User: The target is a DUF7344 domain-containing protein from Haloterrigena.

Target sequence: MTGEPPIDGVGSGPYLDEFFAALANYRRRCVLHYLRAEGRASLGGIARQIAAWERAYRSDIGSAELLDRIEIELFHIHLPRLREVSLVGYDRQTSLVIYRDPPDIVKAILDLCTSRDIPS

Starting nanobody, numbered sequentially: DVQLVESGGGLVHPGGSLRLSCAASGRTEDIYFMGWFRQAPGKDREFVAAIKWENDTIYYADSVQGRFTISRDNDKNSVYLQMNSLKPEDTAVYYCAAMVGPYGGTTSYYESYWGRGTQVTVSS

Backbone model:
């Protein structure tokens, strides 16, 4: 089988474990919060937004150092994890990370997390 | 393409030391970051340390700060990870990784290359 996952399997209990695992990380949720609003963004744009949000919570971190750490982790850990569950895509022609409209359960989780994840 | 080969893993008692090496070959002139990640059984892969190629800035995960030292060979595309004061919690497969690029004109993209990993086991 080389296509899309079965429709009757999306959002079912076994797939929920995969979504919860993907969402069990602050920076991964921030990627989705940002892309939900933007539709698509560069690695650098995502990293700058996450750095801005993290500095609002932790003012003791240097901005350039934080940005590089976020870029390294996004590229090697977080974006691959989100692509594995089809919550983001990557367009090699434009080098942009693309939001994939997620199942309703993921949207609901992000809605519940917003006030805790994004500074007011 | 870039090829990465790790070496230096092994078994050591708590408090001991190991030195990991990673040699890069192929199109190495475009390396942006090179460094180390690790993965213990049943856990997510995690960042350990990296060097930014353009200015040799070094980054460490908080859990290894002060115990591990990453370094780079100026004449070779090799990085090293000196691991001191090892703890059982450091037991993992250690992966060398490189972020290579940017490619493309006004929109930059990068490629990720990984070594096969080398096992580090810290047990009493």
């Amino acid at each position: 089988m080389t296509g899309e996952p079965p429709i009757d399997g999306v959002g079912s209990g076994p797939y929920l474990d995969e979504f919860f695992a993907a969402l069990a990380n602050y920076r991964r949720r921030c990627v989705l919060h940002y892309l939900r609003a933007e539709g698509r963004a560069s690695l650098g744009g995502i990293a700058r937004q996450i750095a801005a949000w993290e500095r609002a919570y932790r003012s003791d971190i240097g901005s350039a150092e934080l940005l590089d750490r976020i870029e390294i982790e996004l590229f090697h850990i977080h974006l691959p994890r989100l692509r594995e569950v089809s919550l983001v895509g990557y367009d090699r022609q434009t080098s942009l990370v693309i939001y994939r409209d997620p199942p309703d359960i993921v949207k609901a989780i992000l809605d519940l997390c917003t006030s805790r994840d994004i500074p007011s | 393409d870039v090829q990465l080969v790790e070496s230096g893993g092994g078994l050591v008692h708590p408090g001991g030391s190991l030195r990991l090496s990673c040699a890069a070959s192929g199109r190495t002139e475009d390396i942006y970051f090179m460094g180390w990640f690790r993965q213990a059984p049943g856990k997510d892969r995690e960042f350990v340390a990296a060097i930014k190629w353009e200015n040799d800035t070094i980054y460490y995960a908080d859990s290894v700060q002060g115990r591990f030292t990453i370094s780079r060979d100026n004449d070779k595309n090799s990085v090293y990870l000196q691991m001191n004061s090892l703890k059982p919690e450091d037991t993992a497969v250690y992966y060398c990784a490189a972020m290579v690029g940017p490619y493309g004109g006004t929109t930059s993209y990068y490629e990720s290359y990984w070594g096969r990993g080398t096992q580090v086991t810290v047990s009493s």

Expert: All structures and binding effects discussed here are computed, not measured.

User: What do F33D and S112M do to the binder?

Expert: The design ranks far lower. In the starting nanobody, Phe33 in CDR1 rests against target Asp68 and Ile72, and Ser112 in CDR3 against target Phe75. The variant has no reliable pose, so its contacts are unknown.

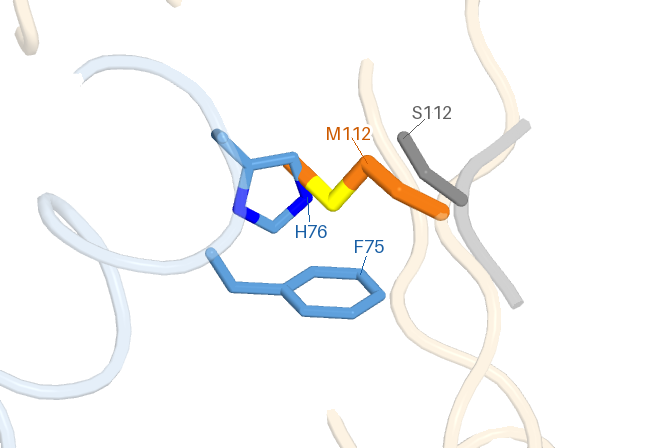
S112M laid onto the parent's pose near Phe75 and His76, with the old side chain gray, the new one orange and target residues blue. Each close-up shows one of several predicted models, with close polar atoms joined by dashes; the text counts only contacts that most of the models share.

User: And S108T with E111Y, in CDR3?

Expert: This pair is predicted to impair binding severely. Ser108 makes a backbone hydrogen bond to target Ser95, and Glu111 a salt bridge with target Arg92. Added bulk or lost charge could matter, but the new placement is too uncertain to tell.

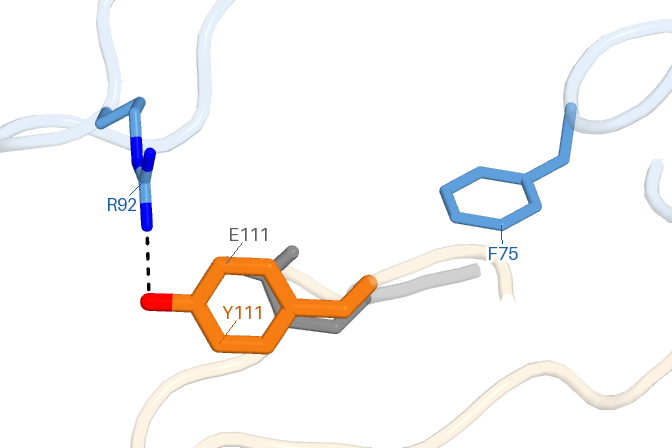
E111Y beside target Phe75 and Arg92.

User: What about F33M and T107H?

Expert: They are computed to be strongly unfavorable. Phe33 loses its ring, while CDR3's Thr107, which lies against target Thr94 and Ser95, gains one. No dependable complex emerges to explain the drop.

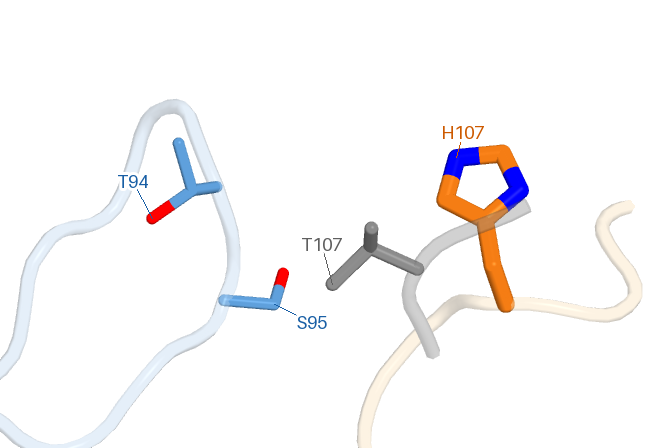
T107H near target Thr94 and Ser95.

User: How do K52I and Y110D fare?

Expert: They rank much lower, with the pose unresolved. Isoleucine cannot keep the salt bridge from CDR2's Lys52 to target Asp68, and aspartate puts a charge where CDR3's Tyr110 meets target Phe75. Either could be costly.

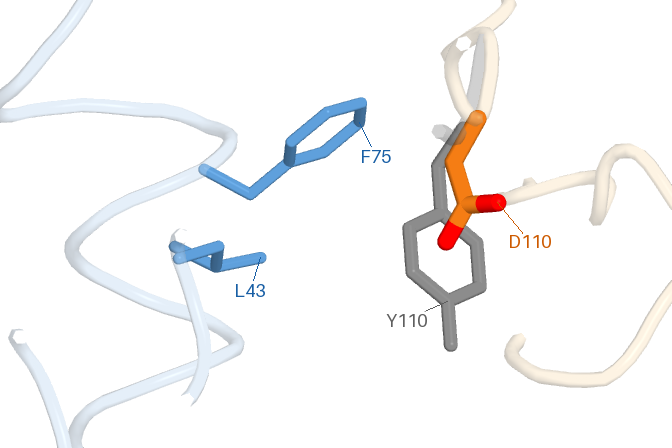
Y110D laid onto the parent's pose near target Leu43 and Phe75.

User: What if F33D comes with N55S?

Expert: This design ranks higher and becomes the parent sequence. Asp33 trades packing on target Asp68 and Ile72 for a hydrogen bond to His76. Binder Tyr59 gains contact with Ile72, while Met99 leaves His76. Position 55 in CDR2 has no lasting target contact either way, so the new bond is a plausible cause, though neither substitution is isolated.

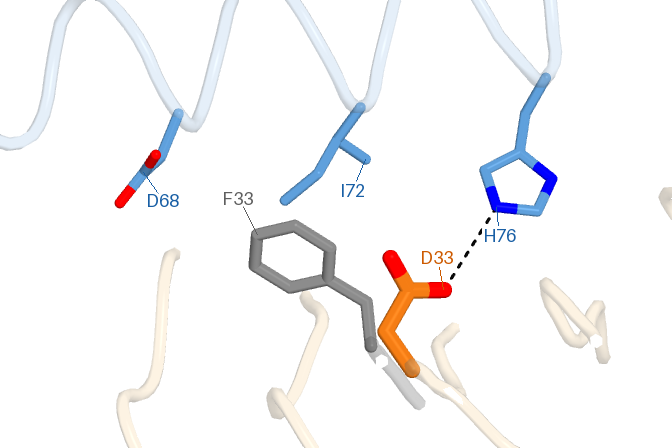
F33D among target Asp68, Ile72 and His76.

User: What follows from K52H and M99Y?

Expert: Predicted binding is greatly impaired, and no trustworthy pose remains. Histidine is shorter than Lys52 and mostly neutral, a poorer partner for target Asp68. Tyrosine may also fit badly where CDR3's flexible Met99 touches target Phe75.

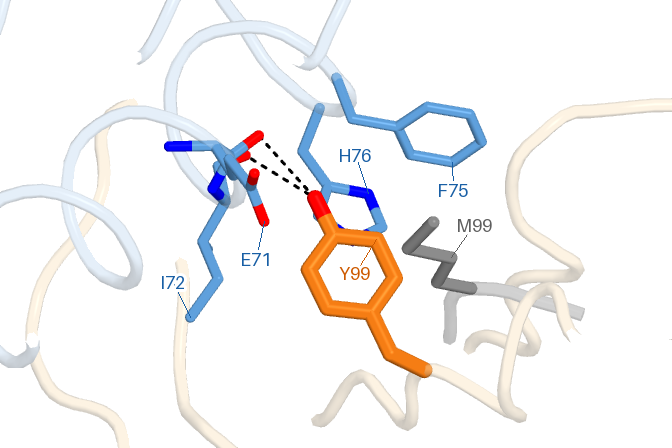
M99Y near target Glu71, Ile72, Phe75 and His76.

User: And M99R with Y109Q?

Expert: The pair is computed to be favorable, and both join the parent sequence. Arg99 preserves the packing on target Phe75, as its long, flexible chain allows. In CDR3, Tyr109's contacts with target Tyr90 and Arg92 give way to a hydrogen bond from Gln109 to the Arg92 backbone. Binder Phe47 also reaches target Arg69. The credit cannot be divided.

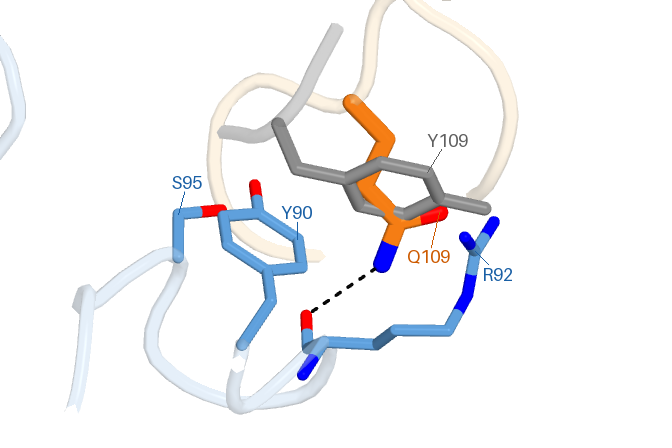
Y109Q beside target Tyr90, Arg92 and Ser95.

User: What happens with D33R and S112G?

Expert: The ranking barely moves, so the parent sequence stays. Asp33 now only grazes target Ile72 and His76, whereas Arg33 packs on the first, hydrogen-bonds to the second and forms a salt bridge with target Glu71, as does binder Arg99. However, Gly112 loses serine's hydrogen bond to His76, and binder Gln109 and Glu111 lose their bonds to Arg92. Gains and losses may cancel.

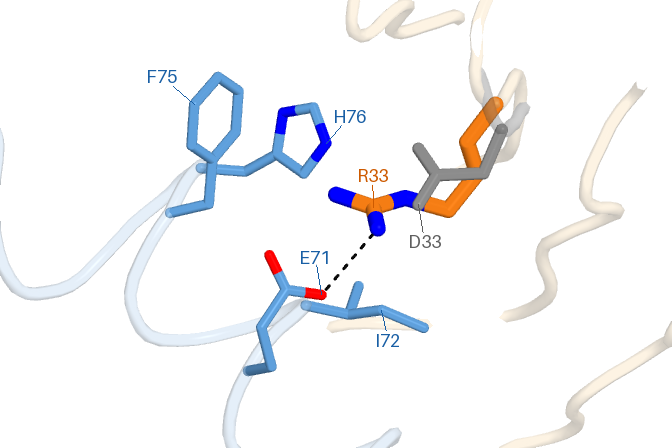
D33R among target Glu71, Ile72, Phe75 and His76.

User: How about E111F and S112W?

Expert: The design falls far lower in rank. The new rings displace Glu111's salt bridge with target Arg92 and Ser112's hydrogen bond to target His76. Crowding is possible, but there is no credible pose to confirm it.

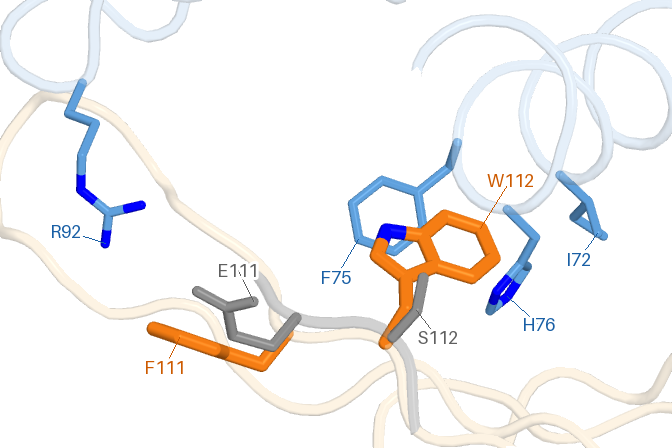
E111F and S112W laid onto the parent's pose near target Ile72, Phe75, His76 and Arg92.

User: And Y110V with S112R?

Expert: These are computed to be highly unfavorable. Val110 still meets target Phe75, and Arg112 spreads over Phe75, His76 and Pro80 but loses serine's hydrogen bond to His76. Binder Arg45 and Arg99 also add packing. The broader contact may not make up for replacing a small polar residue.

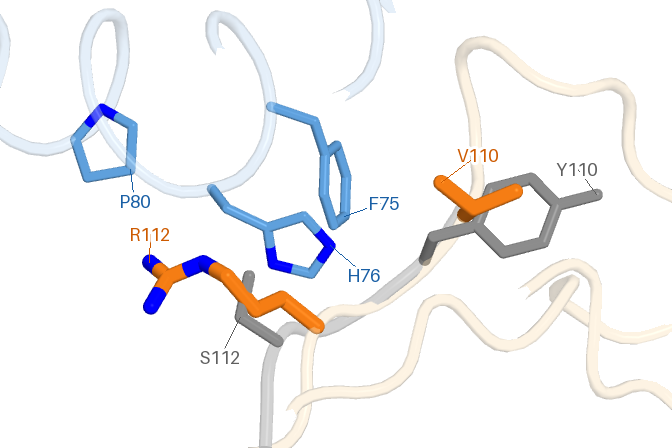
Y110V and S112R near target Phe75, His76 and Pro80.

User: What do Y59Q and R99Y do?

Expert: They are predicted to impair binding sharply, leaving the placement uncertain. CDR2's Tyr59 covers target Glu65, Asp68, Arg69 and Ile72 and hydrogen-bonds to Asp68. Glutamine offers less hydrophobic surface, but tyrosine at 99, replacing arginine against target Phe75, is also a suspect.

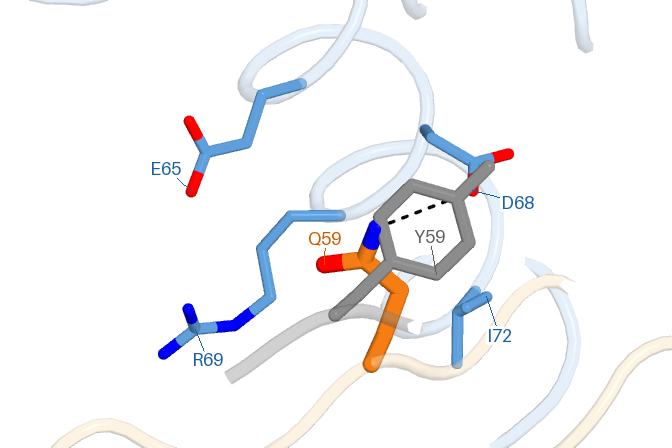
Y59Q beside target Glu65, Asp68, Arg69 and Ile72.

User: What about E111G alone?

Expert: It is computed to be roughly neutral and is not kept. Glycine loses the salt bridge with target Arg92 and only brushes Phe75, suggesting that this bridge contributes little.

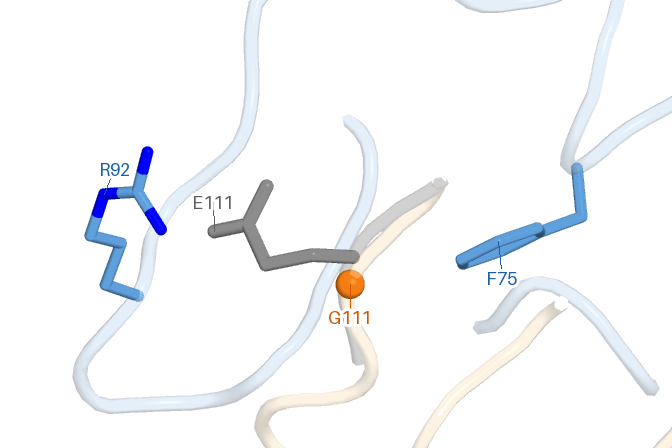
E111G near target Phe75 and Arg92.

User: How do Y59N and R99T compare?

Expert: They rank lower. Asn59 only skims the target helix that Tyr59 covers, losing Ile72 and the hydrogen bond to Asp68. Thr99 keeps target Phe75 and adds a hydrogen bond to His76, but the binder's bonds to Arg92 disappear. Thinner packing at 59 may contribute, though it is not isolated.

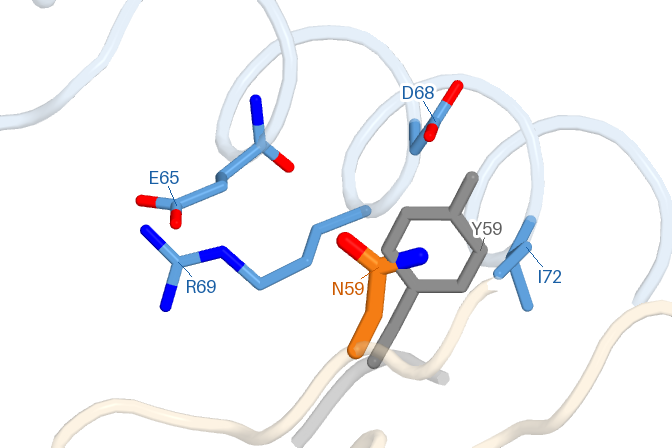
Y59N beside target Glu65, Asp68, Arg69 and Ile72.

User: And A50F with R99V?

Expert: The pair is computed to be very unfavorable, with no dependable pose. CDR2's Ala50 lightly touches target Ile72, where a ring might not fit, and valine lacks Arg99's reach along target Phe75. Both explanations are tentative.

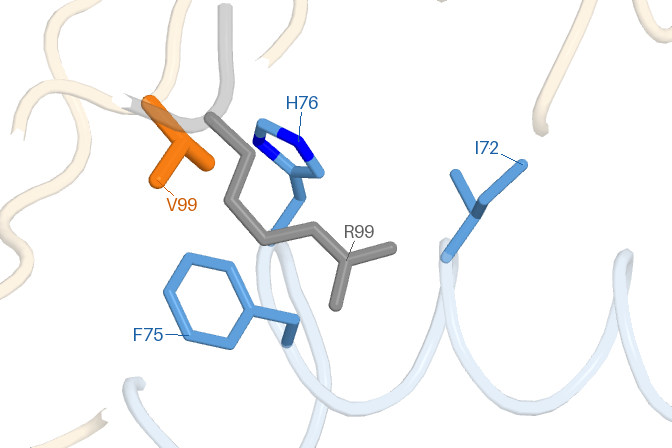
R99V near target Ile72, Phe75 and His76.

User: What comes of A97H and S108T?

Expert: This design ranks far lower, and its contacts are unresolved. Histidine adds bulk where CDR3's Ala97 grazes target His76. Threonine adds branching where Ser108's backbone bonds to target Ser95. S108T has now appeared in different poorly ranked pairs, but never alone.

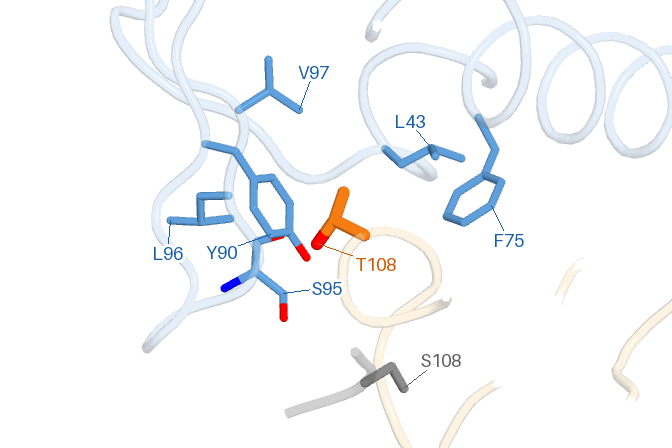
S108T laid onto the parent's pose near target Phe75, Tyr90 and Ser95.

User: What does Y110S do by itself?

Expert: It is predicted to improve binding and enters the parent sequence. Ser110 touches target Phe75 just as tyrosine does. Binder Arg45 and Trp114 gain packing on target Ile77, and Gln109 on Tyr90, while the Phe47 contact with Arg69 and Gln109's bond to the Arg92 backbone go. A smaller side chain may let the nanobody settle differently.

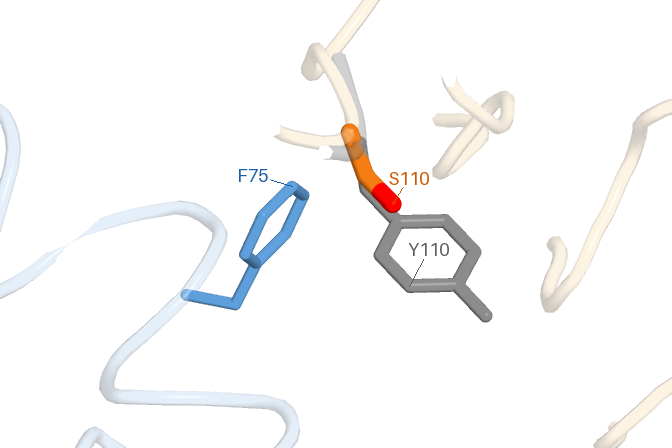
Y110S against target Phe75.

User: And E111N?

Expert: Predicted binding is essentially unchanged, so Glu111 stays. In this parent sequence it has only faint contact with target Phe75 and Arg92, and asparagine merely brushes Phe75. There seems little to lose here.

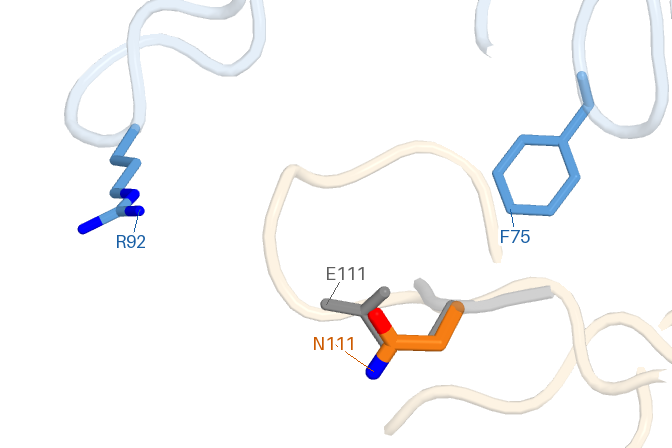
E111N near target Phe75 and Arg92.

User: What about Y59I?

Expert: It ranks about level, and Tyr59 is retained. Isoleucine gives up target Glu65 and the hydrogen bond to Asp68, yet still packs on Asp68, Arg69 and Ile72, and binder Phe47 regains Arg69. Hydrophobic coverage appears to matter more than the hydroxyl.

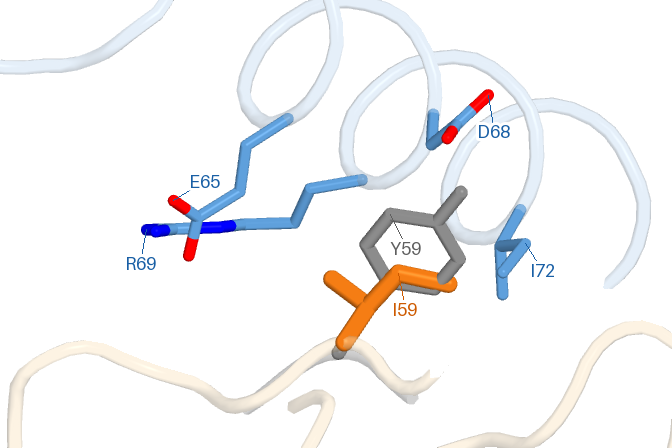
Y59I beside target Glu65, Asp68, Arg69 and Ile72.

User: Which design is best overall?

Expert: The one carrying F33D, N55S, M99R, Y109Q and Y110S ranks far higher than the start, with a confidently predicted interface.

Its sequence: DVQLVESGGGLVHPGGSLRLSCAASGRTEDIYDMGWFRQAPGKDREFVAAIKWESDTIYYADSVQGRFTISRDNDKNSVYLQMNSLKPEDTAVYYCAARVGPYGGTTSQSESYWGRGTQVTVSS

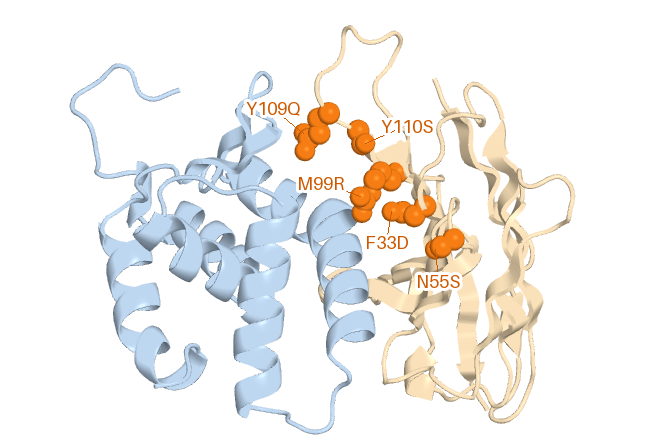
The final complex, with the target pale blue, the binder pale orange and side chains that differ from the start as orange spheres.

User: What does this target want from a binder?

Expert: The predictions favor hydrophobic coverage of its helical surface, edged by polar partners. Binder Phe37, Arg45, Phe47, Ala50 and Trp114 together cover target Ile72, Glu73, His76 and Ile77. Position 59 suits tyrosine or isoleucine against Asp68, Arg69 and Ile72. Target Phe75 is met by a long side chain at 99 and small serines at 110 and 112, with the gain from Ser110 shown on its own.

In the best model, binder Asp33 and Ser112 hydrogen-bond to target His76, and Gln109 to Tyr90. Salt bridges join binder Lys52 to target Asp68, Asp44 to Arg28 and Arg81, and Asp62 to Arg58 and Arg69. Position 111 tolerates glycine or asparagine.

The predictions lean against bulky residues at 111 and 112, tyrosine or short branched residues at 99, amides at 59, threonine at 108 and replacing Lys52. Each of those cautions rests on paired substitutions, so none is individually established.